The target is the coat protein of a member of the Fiersviridae, a family of small RNA bacteriophages. Its binding site is a face formed mainly by strands, with adjoining loops and a little helix.

Target sequence: MSQQADITLNTVVYSSGGTSNGVTVWWNRAAGFAAGFSKLWQTFTQPKTGTQLKLVYQIELPTVATVDTNQFAAGDLMRTSTVQVSAFLAEGSTAAERTDLYLRLKDLVATVAFQAAFKDLNPVYG

Starting sequence of the 64-residue minibinder: DDDEEDKEDQLKFKIALLEIIFQEIQENIENGGSEEAFKELVEMFIFESKQLIKFLQEMKEEQQ

Structure prediction before any mutation:
Amino acid sequence: MSQQADITLNTVVYSSGGTSNGVTVWWNRAAGFAAGFSKLWQTFTQPKTGTQLKLVYQIELPTVATVDTNQFAAGDLMRTSTVQVSAFLAEGSTAAERTDLYLRLKDLVATVAFQAAFKDLNPVYG
Amino acid sequence: DDDEEDKEDQLKFKIALLEIIFQEIQENIENGGSEEAFKELVEMFIFESKQLIKFLQEMKEEQQ
Repeated sequence: MSQQADITLNTVVYSSGGTSNGVTVWWNRAAGFAAGFSKLWQTFTQPKTGTQLKLVYQIELPTVATVDTNQFAAGDLMRTSTVQVSAFLAEGSTAAERTDLYLRLKDLVATVAFQAAFKDLNPVYG
Repeated sequence: DDDEEDKEDQLKFKIALLEIIFQEIQENIENGGSEEAFKELVEMFIFESKQLIKFLQEMKEEQQ
């Protein structure tokens, strides 16, 4: 078990929030108000059934209004987007097997196909 | 089953977030922190409590 440290994602620092109820939390509070805070959280559990370990990381990114609109004052939360990584890692897997899977995940998110689907909402077809 | 475990994880996160904010409020009071920091923590707690309430209402509706 490792000590929590701050994490930087795309130049944004997520400060360590601690662990409670089996969840480790980081957050970025640069927005100056609660609605604009971005969160990163982690769980690492064994599901009730099966022989796998479940690792979850989730990023929650709010979008706040920057100007007054019909529905929102400047600074109000308009929407939140989330990204979740859920991994089910076999209990008997080796570090080499898990490293290989991690590297494939890293390569997947770097592909043109994934970026087009994610950034441009333009998924591929077969 | 996978849907239920994901919702369980989301609930655990929302509860943990409130517990962490509450602990920071208590530390601010105990250690004589600034009024500005206290107000920020209270706003955080109120906002995140509303998110938890919304989440619980969604879970209740899905069980109907």

The site offers nonpolar surface at V23, V25, W27 and W41, a run of small residues from S16 to S20, and charges at R29, K39, K48, K54 and E60. The binder meets it with two helices. All structures and binding outcomes described here come from computation, and none has been measured. Each design modifies the best one so far, called the working design, and is compared with it.

The variant with Q10N and K12A is predicted to bind on a par with the starting design. In the first helix, the shorter amide of N10 preserves contact with target W41 and the hydrogen bond to Q58, while binder K12 only grazed the target to begin with. Neither replacement is retained.

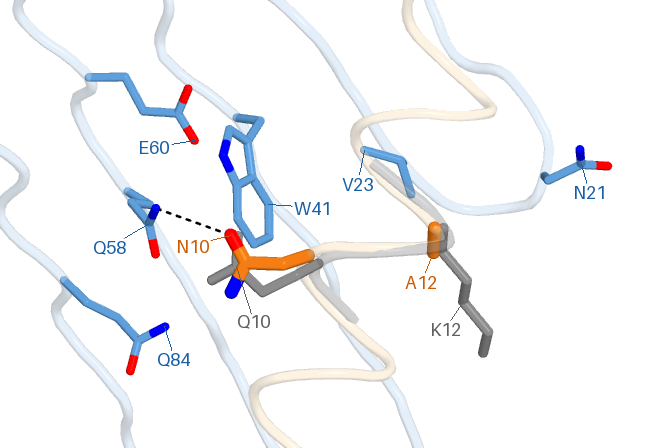
Q10N and K12A near target N21, V23, W41 and Q58, with old side chains in gray, new ones in orange and target residues in blue. Here and below, any dashes link polar atoms that lie close in one sampled model; only those that persist from model to model count as bonds in the text.

If E24R and E48D are introduced, binding is predicted to improve. Position 24, in the first helix, gives up a salt bridge to target R29 and now places a like charge near it. In return, the arginine hydrogen-bonds to the backbone of target S16 and G17 and lies against W27. In the second helix, D48 keeps the salt bridge to target K39, and binder E40 forms one with R29. Binder I20 also gains contact with target G18 and T19. These gains plausibly outweigh the repulsion, and both replacements enter the working design.

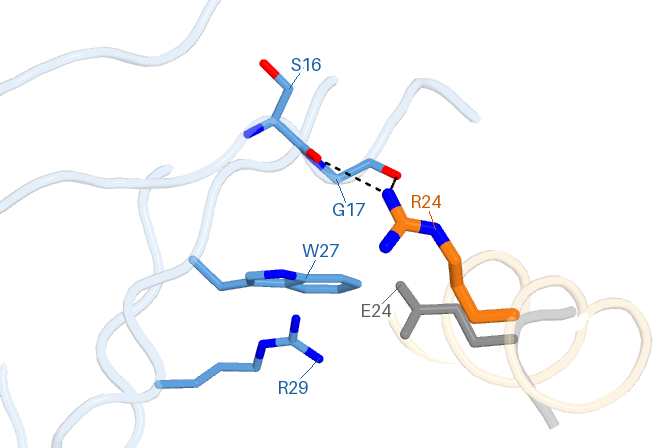
E24R beside target S16, G17, W27 and R29.

With E5D, D6N and F13Y, all in the first helix, the modelled association seems to improve. Position 5 stays peripheral, and N6 keeps the hydrogen bond to target Q84. The tyrosine ring still covers target V23, V25 and W41, loses contact with K39 and adds a hydrogen bond to E60. A hydroxyl suits this boundary between nonpolar surface and a carboxylate, although its contribution is not isolated. All three are carried forward.

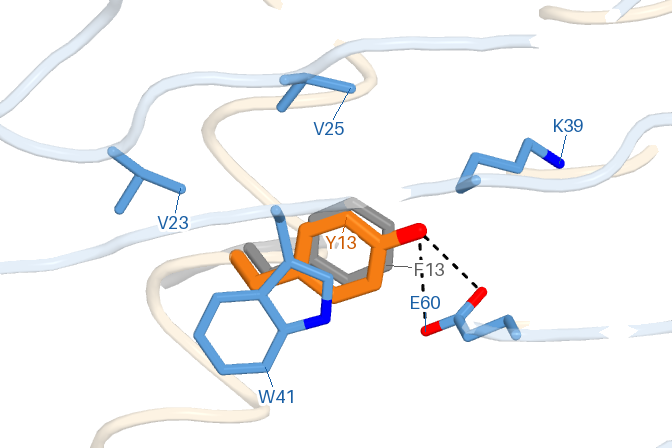
F13Y among target V23, V25, K39, W41 and E60.

The design carrying Y13H and R24N is predicted to bind far more loosely than the working design and is set aside. The smaller histidine touches target V23 and T43 but loses V25, W41 and E60. Asparagine still reaches the target backbone at G17, but not at S16. Hydrogen bonds from binder N6 and Q10 also disappear, so the cost may be spread along the helix.

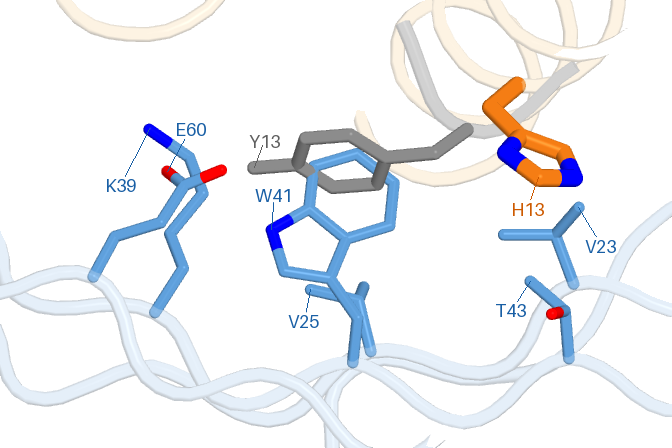
Y13H with target V23, V25, W41, T43 and E60.

If E19F and L41F are introduced, predicted binding stays about the same. F19 forfeits a hydrogen bond to target S20, while F41, in the second helix, settles against target W27 and R29, where leucine made little contact. Loss and gain may cancel, and neither replacement is kept.

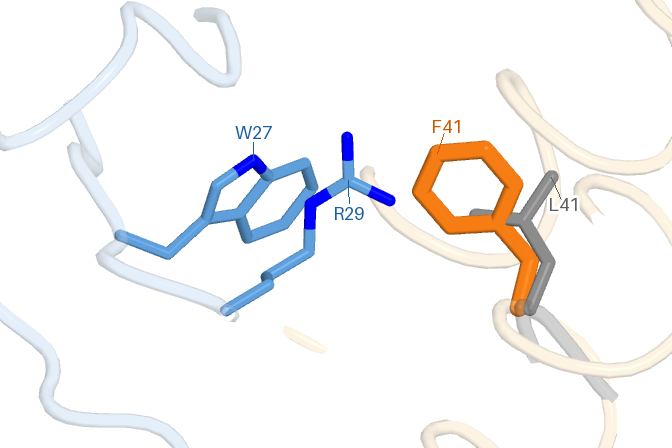
L41F beside target W27 and R29.

With N6W and R24E, the computed association appears to deteriorate. Tryptophan loses the hydrogen bond to target Q84 and makes little contact despite its size. Glutamate remains against target W27 but, lacking arginine's donor groups, no longer bonds to the backbone of S16 and G17. The pair is dropped.

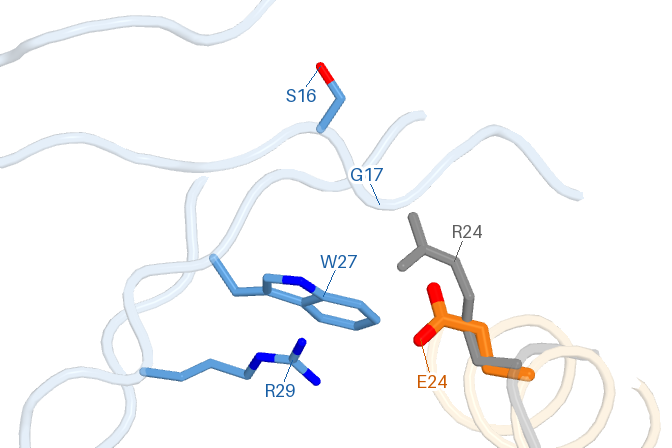
R24E near target S16, G17, W27 and R29.

The variant with Y13R and A16M is expected to bind much more loosely than the working design. R13 keeps target W41 and hydrogen-bonds to Q58, but abandons V23, V25 and E60, while binder Q10 loses its own bond to Q58. M16 adds target N21 to the contacts alanine made with S20 and V23. Loss of the ring is a plausible cause, though bulk at position 16 may contribute. Neither is adopted.

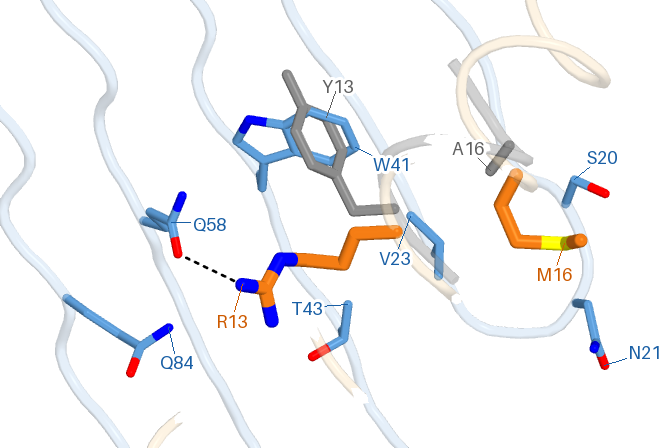
Y13R and A16M with target S20, N21, V23, W41 and Q58.

If A37E is introduced, binding is expected to strengthen. This second-helix alanine has no lasting contact with the target, whereas glutamate forms a salt bridge with target R29. That arginine already pairs with binder E40, and a second acid probably complements its charge further. A37E joins the working design.

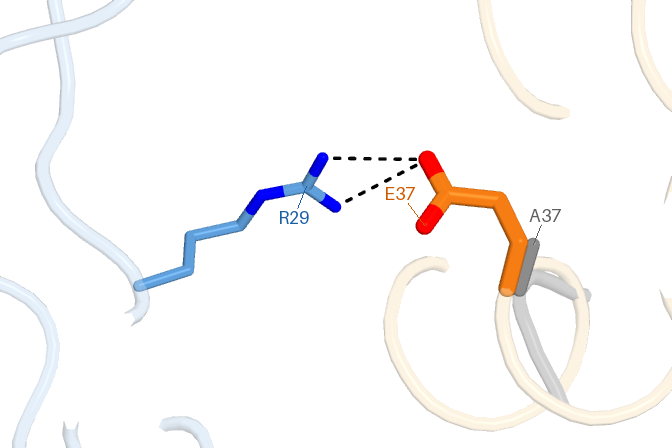
A37E and target R29.

With R24E alone, the modelled association seems to weaken. Contact with target W27 survives, but the backbone hydrogen bonds to S16 and G17 vanish, and the starting design's salt bridge from this position to R29 does not return. This isolates a preference for arginine over glutamate, probably because of those hydrogen bonds, and R24 stays.

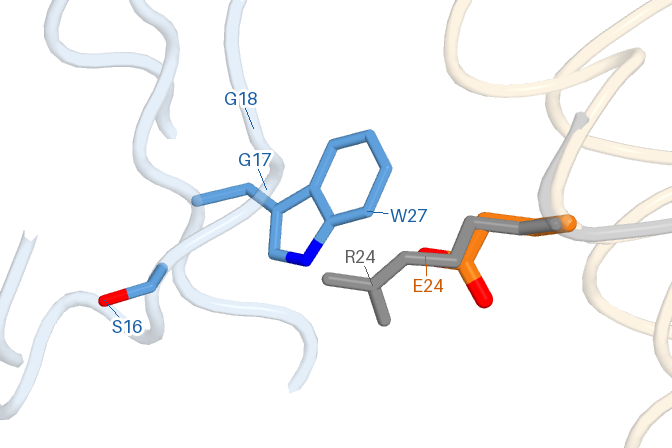
R24E alongside target S16, G17, G18 and W27.

The D5S variant is predicted to be level with the working design and is not retained. Serine hydrogen-bonds to target K54, which aspartate only brushed, but the salt bridge between binder E8 and target K48 is lost, perhaps offsetting the gain.

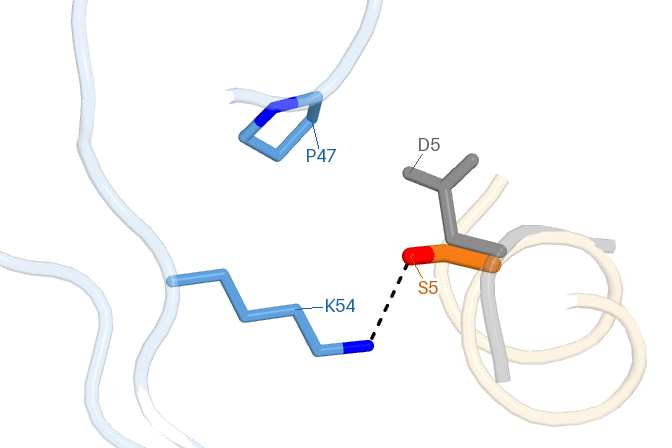
D5S near target P47 and K54.

If E8I, A16V and E19A are introduced, predicted binding weakens. Removing the two glutamates eliminates the salt bridge to target K48 and the hydrogen bond to S20. V16 touches the same residues as alanine, while binder I20 loses contact with target T19 and S20. A poorer fit around S20 may be responsible, but the three effects cannot be separated. None is kept.

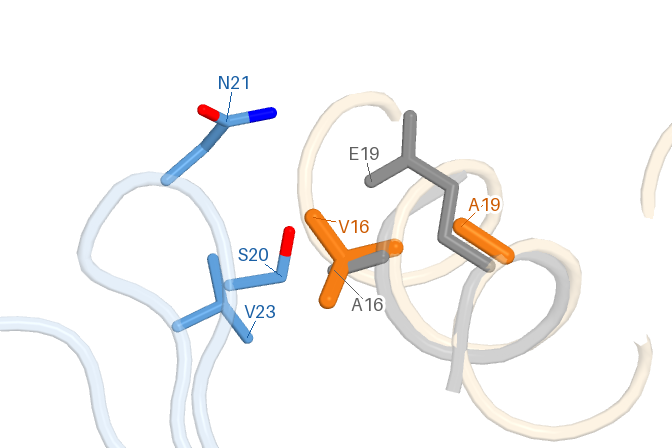
A16V and E19A beside target S20, N21 and V23.

With L17Y, the computed association seems to deteriorate. Leucine, in the first helix, rests on target W27. Tyrosine additionally reaches V25, K39 and W41 and hydrogen-bonds to the backbone of W26 and L40. However, binder Y13 loses target V23 and V25, and binder R24 loses its bond to G17. The larger ring may gain its contacts at its neighbours' expense, and leucine is retained.

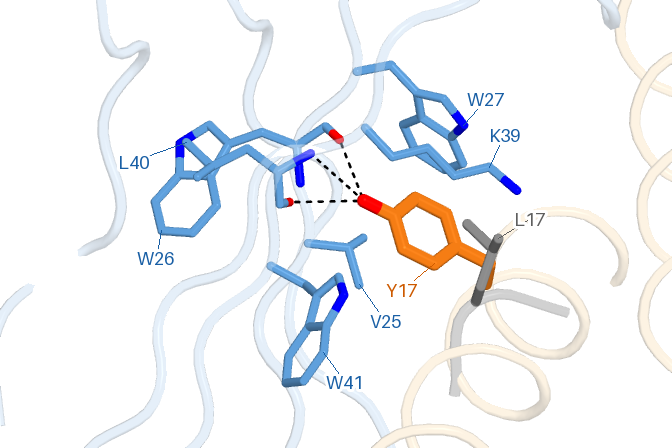
L17Y among target V25, W26, W27, K39, L40 and W41.

The design with L17F and R24I is predicted to be a far looser binder than the working design and is discarded. F17 adds target V25 and K39, but the isoleucine side chain cannot hydrogen-bond to S16 or G17. Binder I20 also loses target G17 and G18, and binder I21 loses W27. Crowding at position 17 may compound the loss of polar contacts.

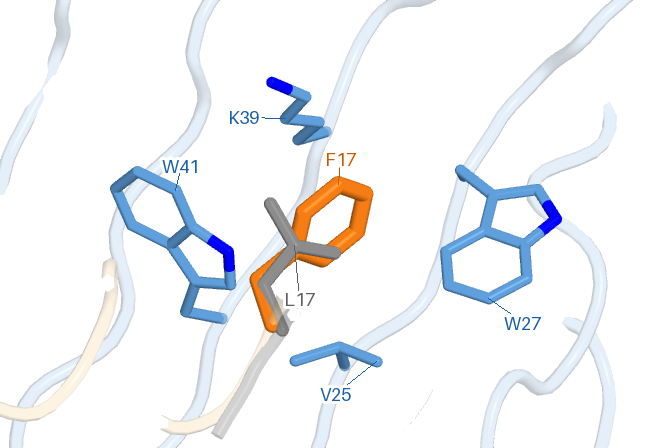
L17F with target V25, W27, K39 and W41.

If I20L is introduced, binding is expected to remain about the same. Leucine covers the same target surface as its isomer, G17 through S20 plus V25 and W27. Binder D9 gains contact with target W41, and binder R24 loses its hold on G17, which suggests that this bond alone is not essential. The working design keeps isoleucine.

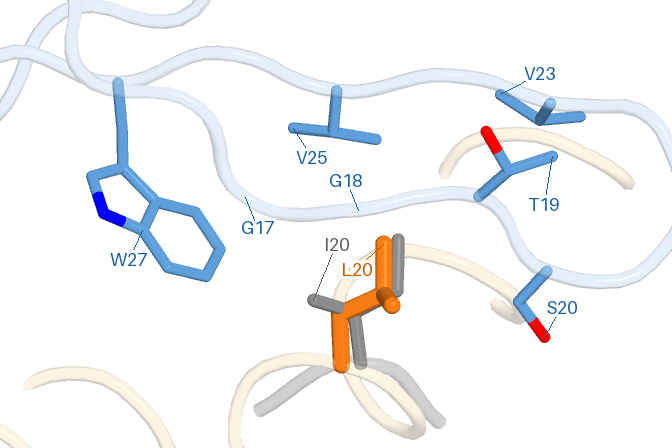
I20L against target G17 through S20, V25 and W27.

With K14R, the modelled association appears to hold. The first-helix lysine makes no persistent target contact, whereas arginine forms a salt bridge with target E60. Binder E8 meanwhile loses its bridge to target K48, so one ion pair may simply substitute for another. The replacement is not adopted.

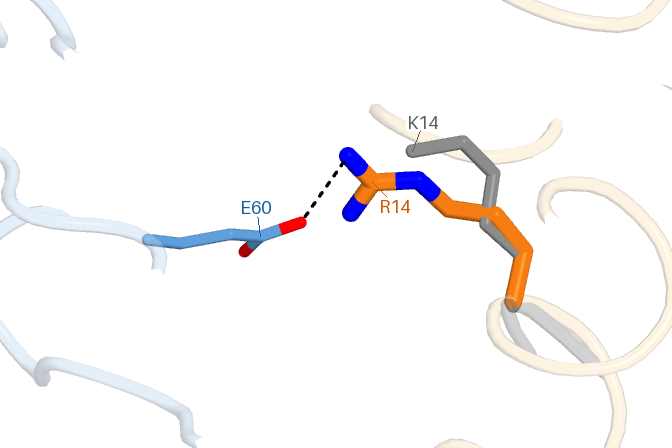
K14R and target E60.

The variant with Y13M and R24F is predicted to bind more loosely than the working design. M13 makes a backbone hydrogen bond to target W41 and touches T43, V56 and Q58 instead of V23, V25 and E60. F24 lies against target G17 and W27 without arginine's hydrogen bonds. The new, mostly nonpolar contacts apparently do not compensate, and both replacements are dropped.

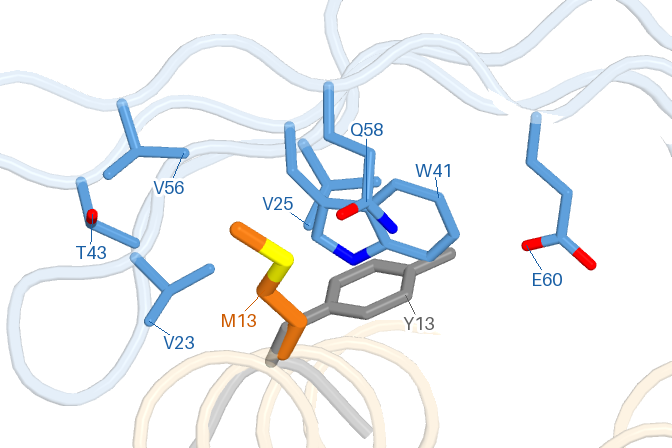
Y13M among target V23, V25, W41, T43, V56, Q58 and E60.

If D5E, I20L and E43D are introduced, computed binding changes little. The acids at binder positions 5 and 43 only skim the target at either length, and L20 again reproduces the contacts of isoleucine. The working design is unchanged.

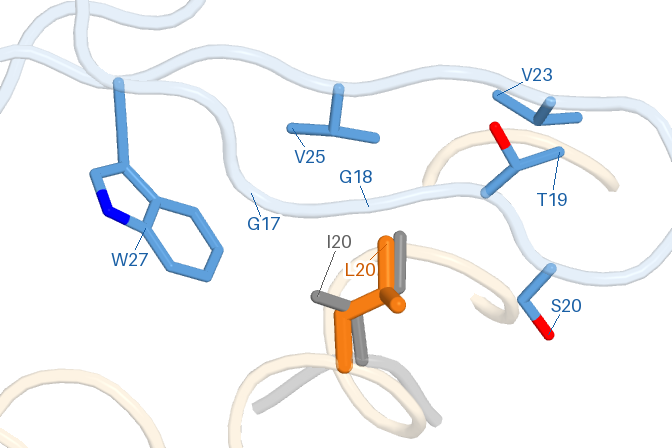
I20L with target G17 through S20, V23, V25 and W27.

The best design overall carries E5D, D6N, F13Y, E24R, A37E and E48D. It is predicted to bind far better than the starting design, and its interface is modelled with confidence.

Final sequence: DDDEDNKEDQLKYKIALLEIIFQRIQENIENGGSEEEFKELVEMFIFDSKQLIKFLQEMKEEQQ

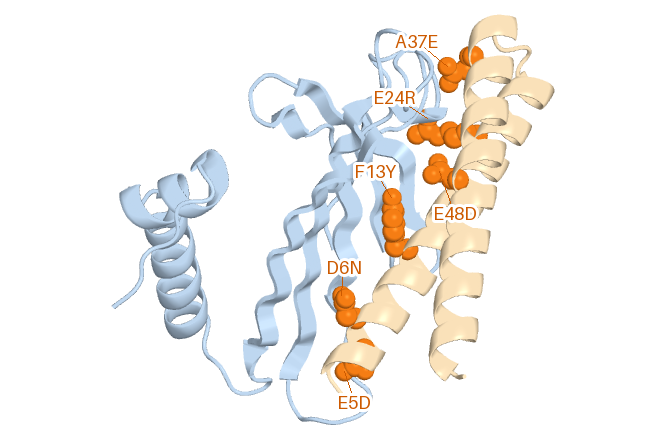
The final complex, with the target in pale blue, the binder in pale orange and side chains that differ from the start as orange spheres.

For this target, the predictions favor a first helix that combines nonpolar cover with well-placed hydrogen-bond donors. Binder position 13 fares best as a tyrosine spanning target V23, V25 and W41 and bonding to E60, and position 24 as an arginine reaching the backbone of target S16 and G17. Between them, binder A16 and the aliphatic L17, I20 and I21 cover the target from G17 to S20 and across to W27, with leucine tolerated at position 20. On the second helix, the favored design has acids at positions 37 and 40 facing target R29 and at 48 facing K39, while binder M44 and F47 cover nonpolar surface.

The predictions disfavor aromatic rings at position 17 and glutamate at 24. Every other design that replaces Y13 or R24 also fares worse, as does the one combining valine at 16 with removal of the glutamates at 8 and 19, although all of these involve several replacements. Position 5 is permissive, and added contacts tend to bring no predicted benefit when existing ones are lost in exchange.